Client: The target is a short subunit dehydrogenase: MSQGHFIITGTSRGIGRRLAELLLERGDYVHGISRGPVGELERYERYLHKRFDLSEVDELKPLLDDIVGRIDTADTNMVCLINNAAVLEPLKHAEHCSAKELNRSLQTSLLAPMVLSSRFLKLTESFTARRKIINISSGSGTSPIPGMSAYCSAKAGINMFTRCIGME

The starting nanobody is: QLQLVESGGGLVQPGGSLRLSCEASGFPLSGYEVYWYRQAPGKQRELVAFIYGEYERAYADSVKGRFTISRDNAKNTVYLQMNSLRPEDTAIYYCVTLARVGGGRQMYWGKGTPVTVSS

Structure prediction before any mutation:
Amino acid sequence: MSQGHFIITGTSRGIGRRLAELLLERGDYVHGISRGPVGELERYERYLHKRFDLSEVDELKPLLDDIVGRIDTADTNMVCLINNAAVLEPLKHAEHCSAKELNRSLQTSLLAPMVLSSRFLKLTESFTARRKIINISSGSGTSPIPGMSAYCSAKAGINMFTRCIGME
Amino acid sequence: QLQLVESGGGLVQPGGSLRLSCEASGFPLSGYEVYWYRQAPGKQRELVAFIYGEYERAYADSVKGRFTISRDNAKNTVYLQMNSLRPEDTAIYYCVTLARVGGGRQMYWGKGTPVTVSS
């Protein structure tokens, strides 16, 4: 029977965890990527987990190579990358943000989704399955929020990136 | 038509606690991002806490571990539980939502509730 494979960042809590649960209960495979524990997700046979810090940008391609390499293409009708993980910090006025805080924010919330999306498209270019990338966003990517400049910038960036690759 | 009413502010000693409430009318608060900002006299407004949906919550570093944001959908109310209060927490606290205006979204502010922490 043909199955869907969903690669989801940020599955340890929140929207990412809930999405993983719904897809697993539907009978799809979920490849979760998060730093923290995933609790009850581990009991699902079709849940495969990678503990990973998305700010480790040099390791993003090997990570995705390993995940996609485990997908049995003969038995797969859908492969989907869901970029859900993000960091909200720093939550302070721009003049108080350090370069290190800004860098970590952009690496996790913008660069990682871009690199993962790029590698996903390359790795799956020969697949006959349907391919989809979903970038989870919020209103802060289109509306400025005082004290959230790094997060808003990352979300605006990923929104534009999504639009660009959607035209290709 | 959108209305946000803050309450629960007051005078409290250092180490004490207060619970601020933000009651919304004219719309279901559960569908909107809600922010708590504060402004001390002569200072810039600063973000304190954020809540959206069932799972998303965030806090400024200065209040992490001491403040907790929560929502009661039945009362159409967002709360800010403030524990271990310090004099530097003295400010007017504002409840804020991101409201839809025309084709875009804008921040909509309540009138604020004052909090004073002093011995």

Consultant: All structures and binding changes discussed here are computed predictions, not measurements.

Client: The first design is Y35W/E56D. The binder's Y35, in CDR1, rests on target I145 and M148, while its E56, in CDR2, grazes I15. How does this stack up against the starting sequence?

Consultant: Ahead in predicted binding, so it becomes the parent sequence. Both positions keep their partners. Tryptophan may cover that nonpolar patch better, but this pair doesn't separate the credit.

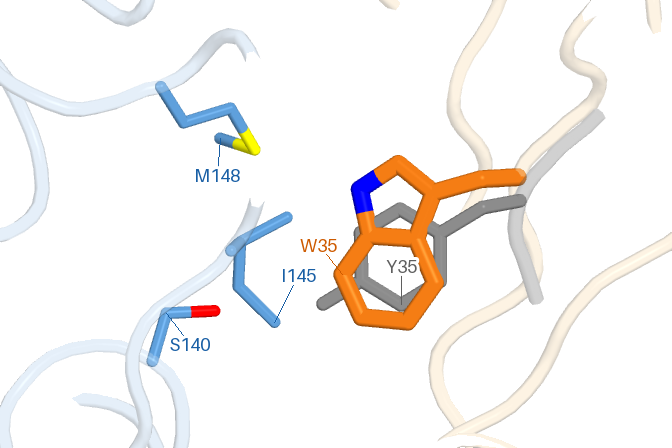
Y35W beside target S140, I145 and M148, with the old side chain gray, the new one orange and target residues blue. Dashes in these pictures mark polar contacts in a single prediction; some don't hold up in repeat predictions, and the text doesn't count them.

Client: Binder Y55, in CDR2, lies against target G14, I15 and R18, and R105, in CDR3, skims G139 and S143. Is Y55D/R105W positive, negative or null for affinity?

Consultant: Negative, the prediction says, so the parent sequence stays. D55 meets target R13 and forms a salt bridge with R17, while W105 sits on G139. Losing the tyrosine's packing may outweigh those gains.

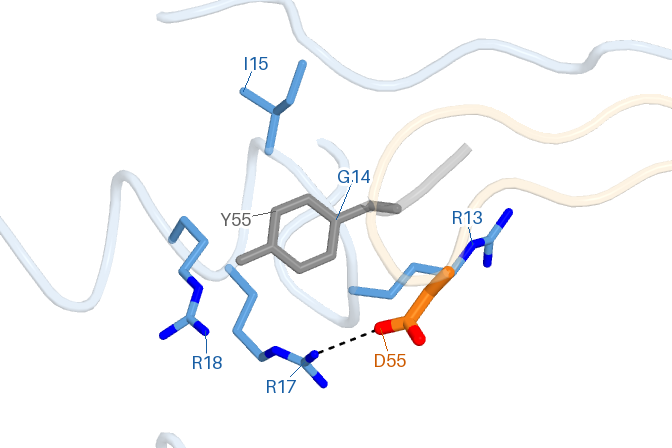
Y55D with target R13, G14, I15, R17 and R18.

Client: Binder Y52, in CDR2, has no lasting target contact. Would you expect Y52T to help engagement?

Consultant: Yes, it is predicted to help, and it carries forward. T52 only brushes target L88, but binder F50 gains M148 and D56 gains R13, while Y55 leaves G14 and I15. A smaller residue may let the loop resettle.

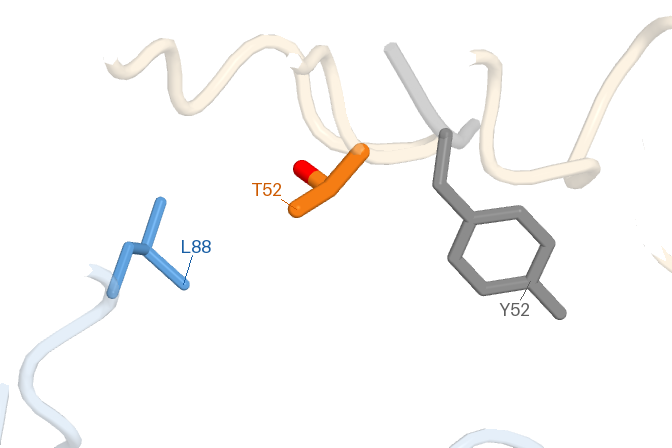
Y52T beside target L88.

Client: Binder W35 covers target I145 and M148, and M107, in CDR3, presses on I145 and P146. Would W35Y/M107P strengthen the grip?

Consultant: No, the modelled grip weakens greatly, and the design is dropped. Y35 keeps both partners, but P107 only skims target P144 and I145. Thinner coverage of this nonpolar patch is a plausible cause.

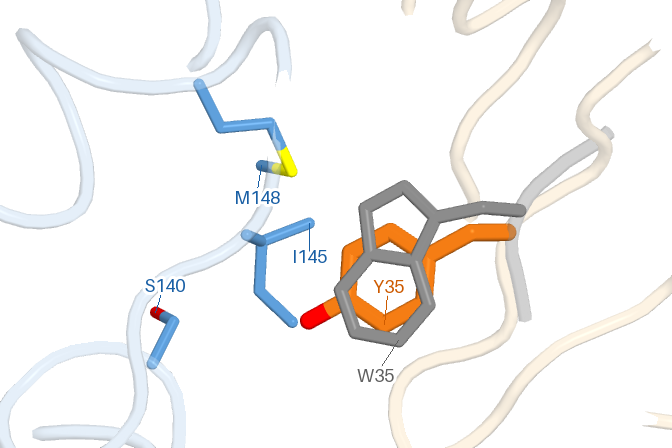
W35Y with target S140, I145 and M148.

Client: Binder E54, in CDR2, lies on target G14 and I15. In CDR3, R100 has no steady partner, R105 grazes target G139 and S143, and M107 contacts I145 and P146. Does E54S/R100L/R105W/M107P disrupt association?

Consultant: No, predicted association improves, making this the parent sequence. S54 keeps its partners, L100 stays free, W105 rests on target G139 and P107 brushes S143. Binder E33 gains hydrogen bonds to target S138 and Y151, and F50 also reaches Y151. These indirect gains may explain the result, though no single substitution can claim it.

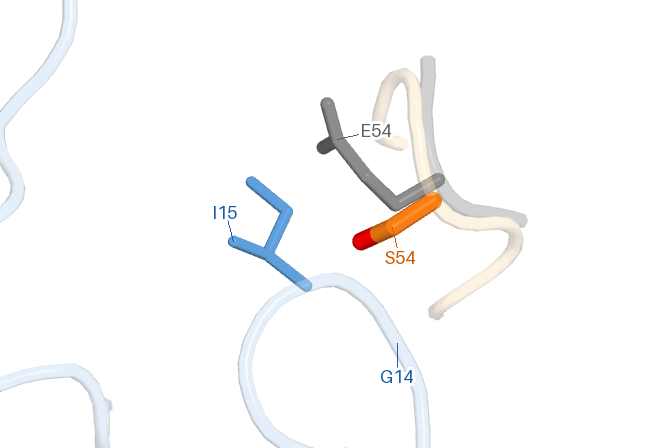
E54S beside target G14 and I15.

Client: Binder S54 touches target G14 and I15, D56 forms a salt bridge with R13, and Y59 grazes L91. Its CDR3 L98 nestles against target G139, S140, S143 and I145. How does S54G/D56I/Y59G/L98F compare with the parent sequence?

Consultant: Far behind in the prediction, so it is discarded. No reliable binding arrangement emerges. Removing the salt bridge, loosening CDR2 with glycines or crowding position 98 could each contribute.

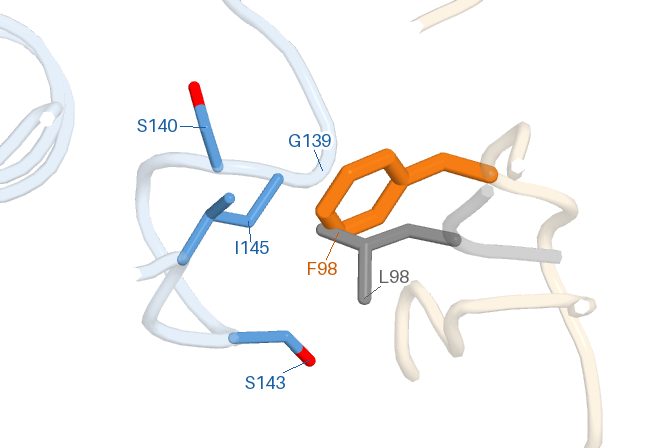
L98F with target G139, S140, S143 and I145.

Client: How would you rate W35Y alone for affinity, given that the binder's tryptophan sits on target I145 and M148?

Consultant: Strongly negative, by prediction, so W35 stays. Tyrosine reaches the same residues, so the partners alone don't explain it. The larger indole ring probably fills that hydrophobic surface more completely.

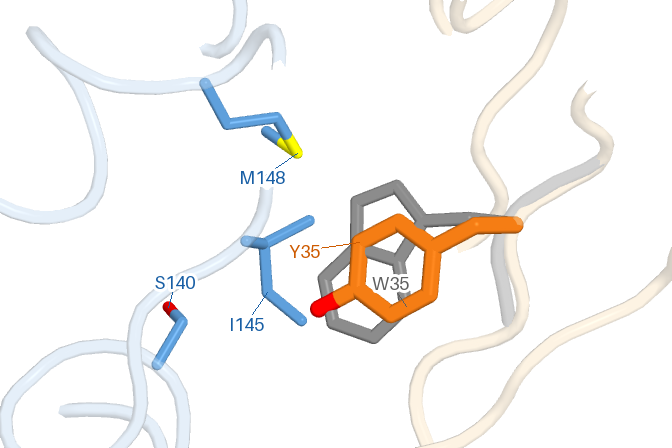
W35Y against target S140, I145 and M148.

Client: Would W35Y/S54D help engagement? Binder W35 contacts target I145 and M148, and S54 contacts G14 and I15.

Consultant: No, it is expected to hinder engagement severely, and neither substitution is kept. D54 adds a hydrogen bond to the backbone of target I15, but Y35 loses M148. The new bond apparently cannot replace tryptophan's packing.

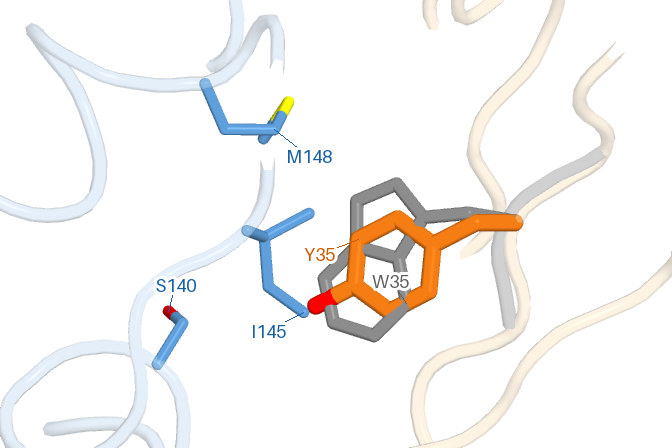
W35Y near target S140, I145 and M148.

Client: Binder E33, in CDR1, hydrogen-bonds to target S138 and Y151 and leans on the latter. Would E33V tighten the grip?

Consultant: No, predicted binding falls sharply, so E33 remains. The binder cannot be placed with confidence, plausibly because valine's side chain cannot accept hydrogen bonds from those hydroxyls.

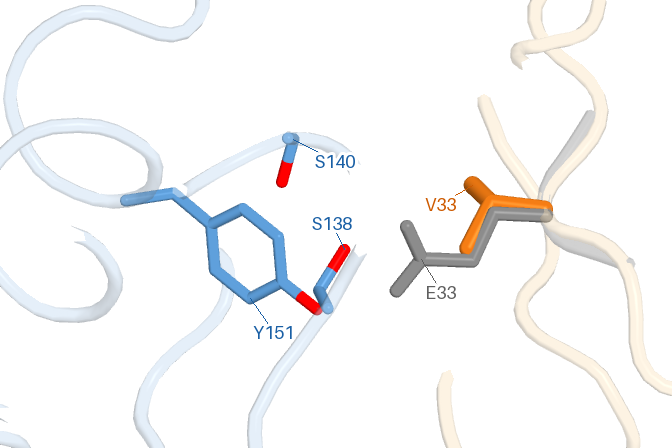
E33V laid onto the earlier design's pose, with target S138, S140 and Y151.

Client: Binder F50, in CDR2, lies against target L88, M148 and Y151. S54 meets target G14 and I15, D56 pairs with R13, and L98 touches G139, S140, S143 and I145. Does F50R/S54A/D56S/L98F disrupt association?

Consultant: Yes, modelled association is badly disrupted, and the parent sequence stands. There is no dependable structure to inspect. Placing a charge among hydrophobic residues is one suspect, alongside the missing acid at 56 and extra bulk at 98.

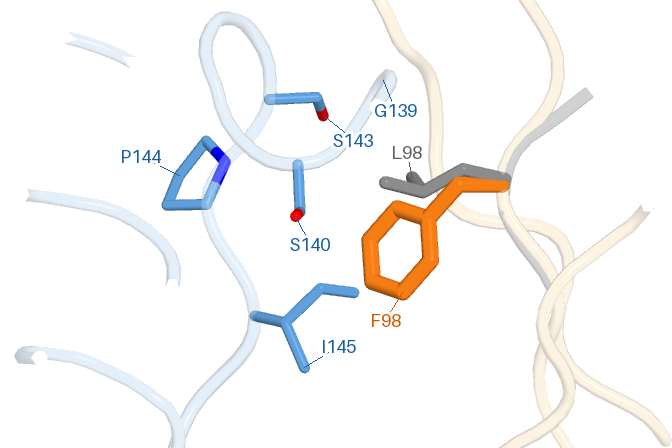
L98F laid onto the earlier design's pose, with target G139, S140, S143, P144 and I145.

Client: Binder Y59 lightly touches target L91, and W105 rests on G139. Where does Y59M/W105Y stand against the parent sequence?

Consultant: Roughly level in computed binding, so it isn't adopted. Both replacements keep those contacts, suggesting that either aromatic ring can lie against the target's glycine.

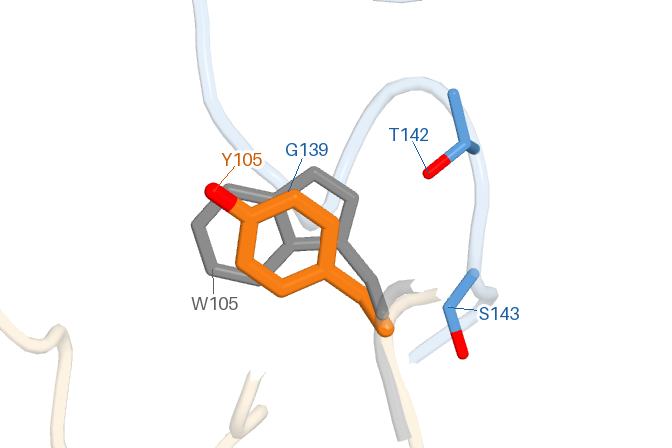
W105Y with target G139, T142 and S143.

Client: Binder Y55 now has no steady target partner. Is Y55D alone positive, negative or null for affinity?

Consultant: Positive, according to the prediction, and it joins the parent sequence. D55 has no steady partner either, so contacts don't explain the gain. Tyrosine was still touching the target when Y55D/R105W fell behind, so it may now cost less to replace.

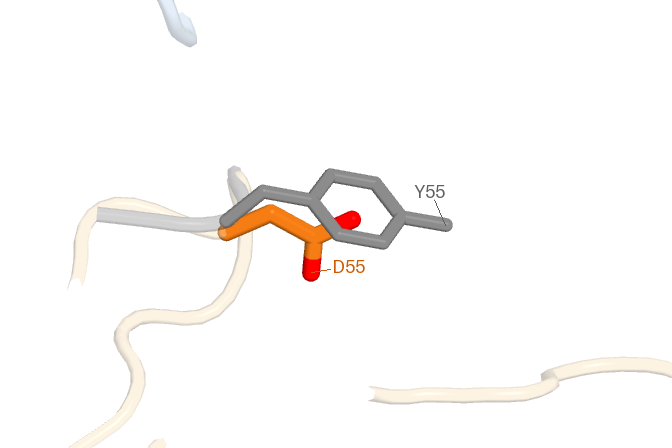
Y55D, with no target residue near enough to draw.

Client: Would you expect E33Q to help, where the binder's glutamate bonds to target S138 and Y151?

Consultant: No, predicted engagement suffers greatly, so it is set aside. Q33 keeps the bond to target S138 but loses Y151. Binder F50 also loses Y151, and W35 loses M148. Glutamine is nearly the same size, which suggests that the charged carboxylate itself matters.

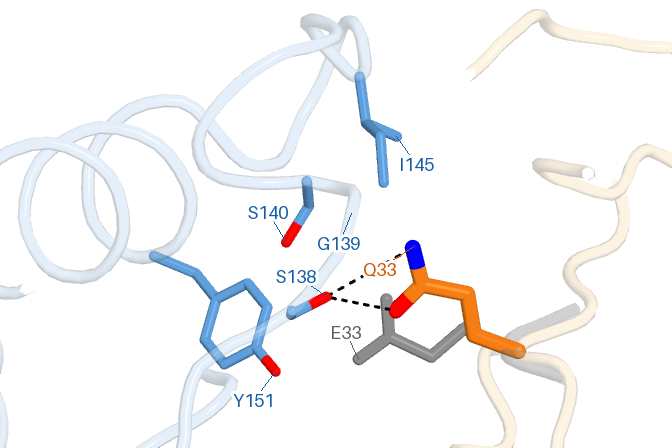
E33Q among target S138, G139, S140, I145 and Y151.

Client: Would E33A, replacing that same partner of target S138 and Y151, strengthen the hold?

Consultant: No, the computed hold is far weaker, and glutamate stays. A33 makes no lasting contact, presumably because a methyl group can neither reach nor bond to those hydroxyls.

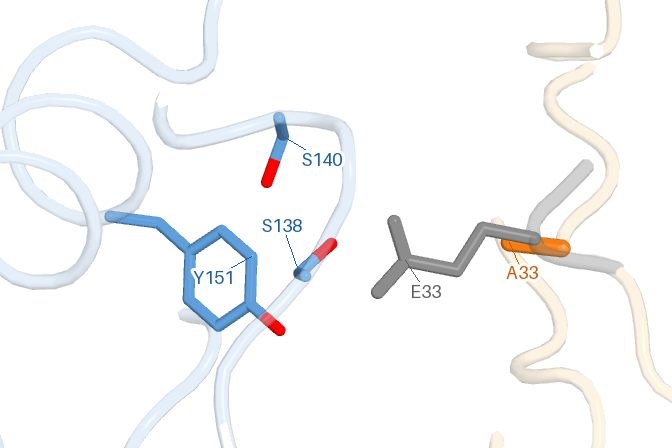
E33A with target S138, S140 and Y151.

Client: Binder W35 lies on target I145 and M148, and D56 has its salt bridge to R13. Does W35Y/D56E disrupt association?

Consultant: Yes, association is predicted to weaken, leaving the parent sequence unchanged. Y35 loses target M148, while E56 touches R13 without the salt bridge. The longer acid may position its charge less well, though W35Y alone could account for the decline.

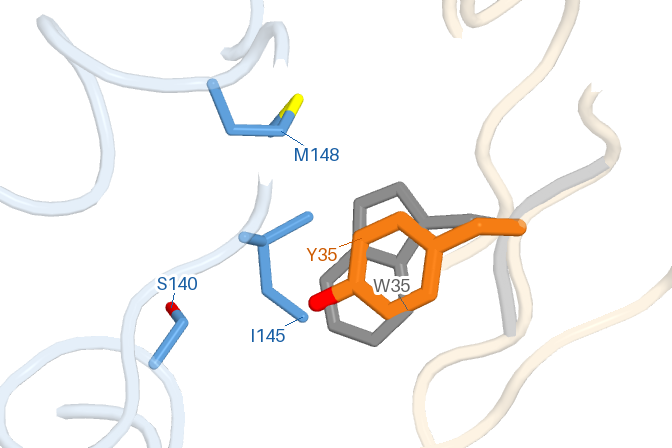
W35Y alongside target S140, I145 and M148.

Client: With D55 in place, how does E33V stack up? Binder E33 still bonds to target S138 and Y151.

Consultant: Far behind the parent sequence in predicted binding, so it isn't kept. Again no trustworthy placement emerges, consistent with a need for those hydrogen bonds.

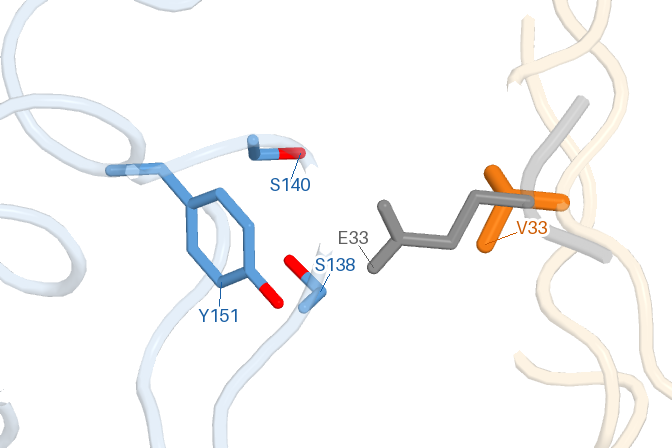
E33V near target S138, S140 and Y151.

Client: Binder F50 contacts target L88, M148 and Y151, and T52 also rests on L88. How would you rate F50R/T52G for affinity?

Consultant: Strongly negative in the prediction, so both are dropped. The binder's position becomes uncertain. Arginine probably suits this nonpolar patch poorly, and glycine removes threonine's packing, but their effects aren't separated.

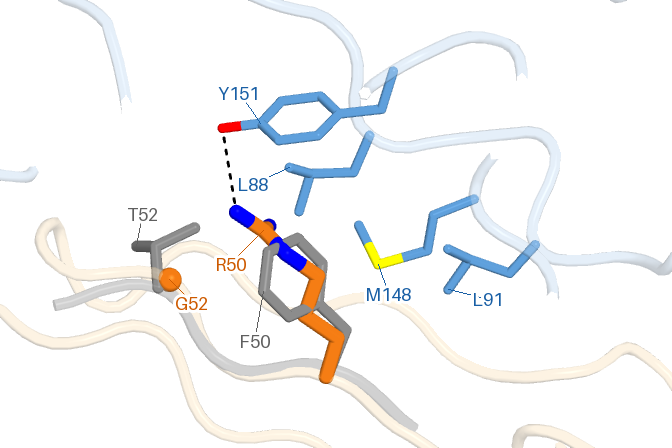
F50R/T52G with target L88, L91, M148 and Y151.

Client: Which design is best overall?

Consultant: The one carrying Y35W/Y52T/E54S/Y55D/E56D/R100L/R105W/M107P. It has a confidently modelled interface and far better predicted binding than the start: QLQLVESGGGLVQPGGSLRLSCEASGFPLSGYEVWWYRQAPGKQRELVAFITGSDDRAYADSVKGRFTISRDNAKNTVYLQMNSLRPEDTAIYYCVTLALVGGGWQPYWGKGTPVTVSS

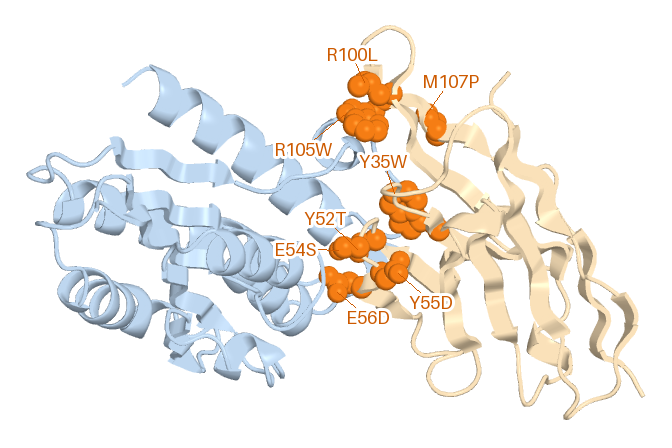
The whole final complex, target pale blue and binder pale orange, with side chains that differ from the start as orange spheres.

Client: So what does this target want from a binder?

Consultant: The predictions most clearly favor glutamate at binder position 33, bonding to target S138 and Y151, and tryptophan at 35, covering I145 and M148. Single substitutions also favor threonine over tyrosine at 52 and, once 55 has left the interface, aspartate there.

With less direct support, they favor phenylalanine at 50 against target L88, M148 and Y151, leucine at 98 beside I145, and aspartate at 56 paired with R13. Either tryptophan or tyrosine seems acceptable at 105. The binder's framework also takes part, though it is never varied: Y37 bonds to the backbone of target P146, R45's backbone bonds to H93, and L47 rests on L91, G147 and M148.

The predictions argue against glutamine, alanine or valine at 33 and tyrosine at 35. Arginine at 50 and phenylalanine at 98 also look worth avoiding, though both appear only alongside other substitutions.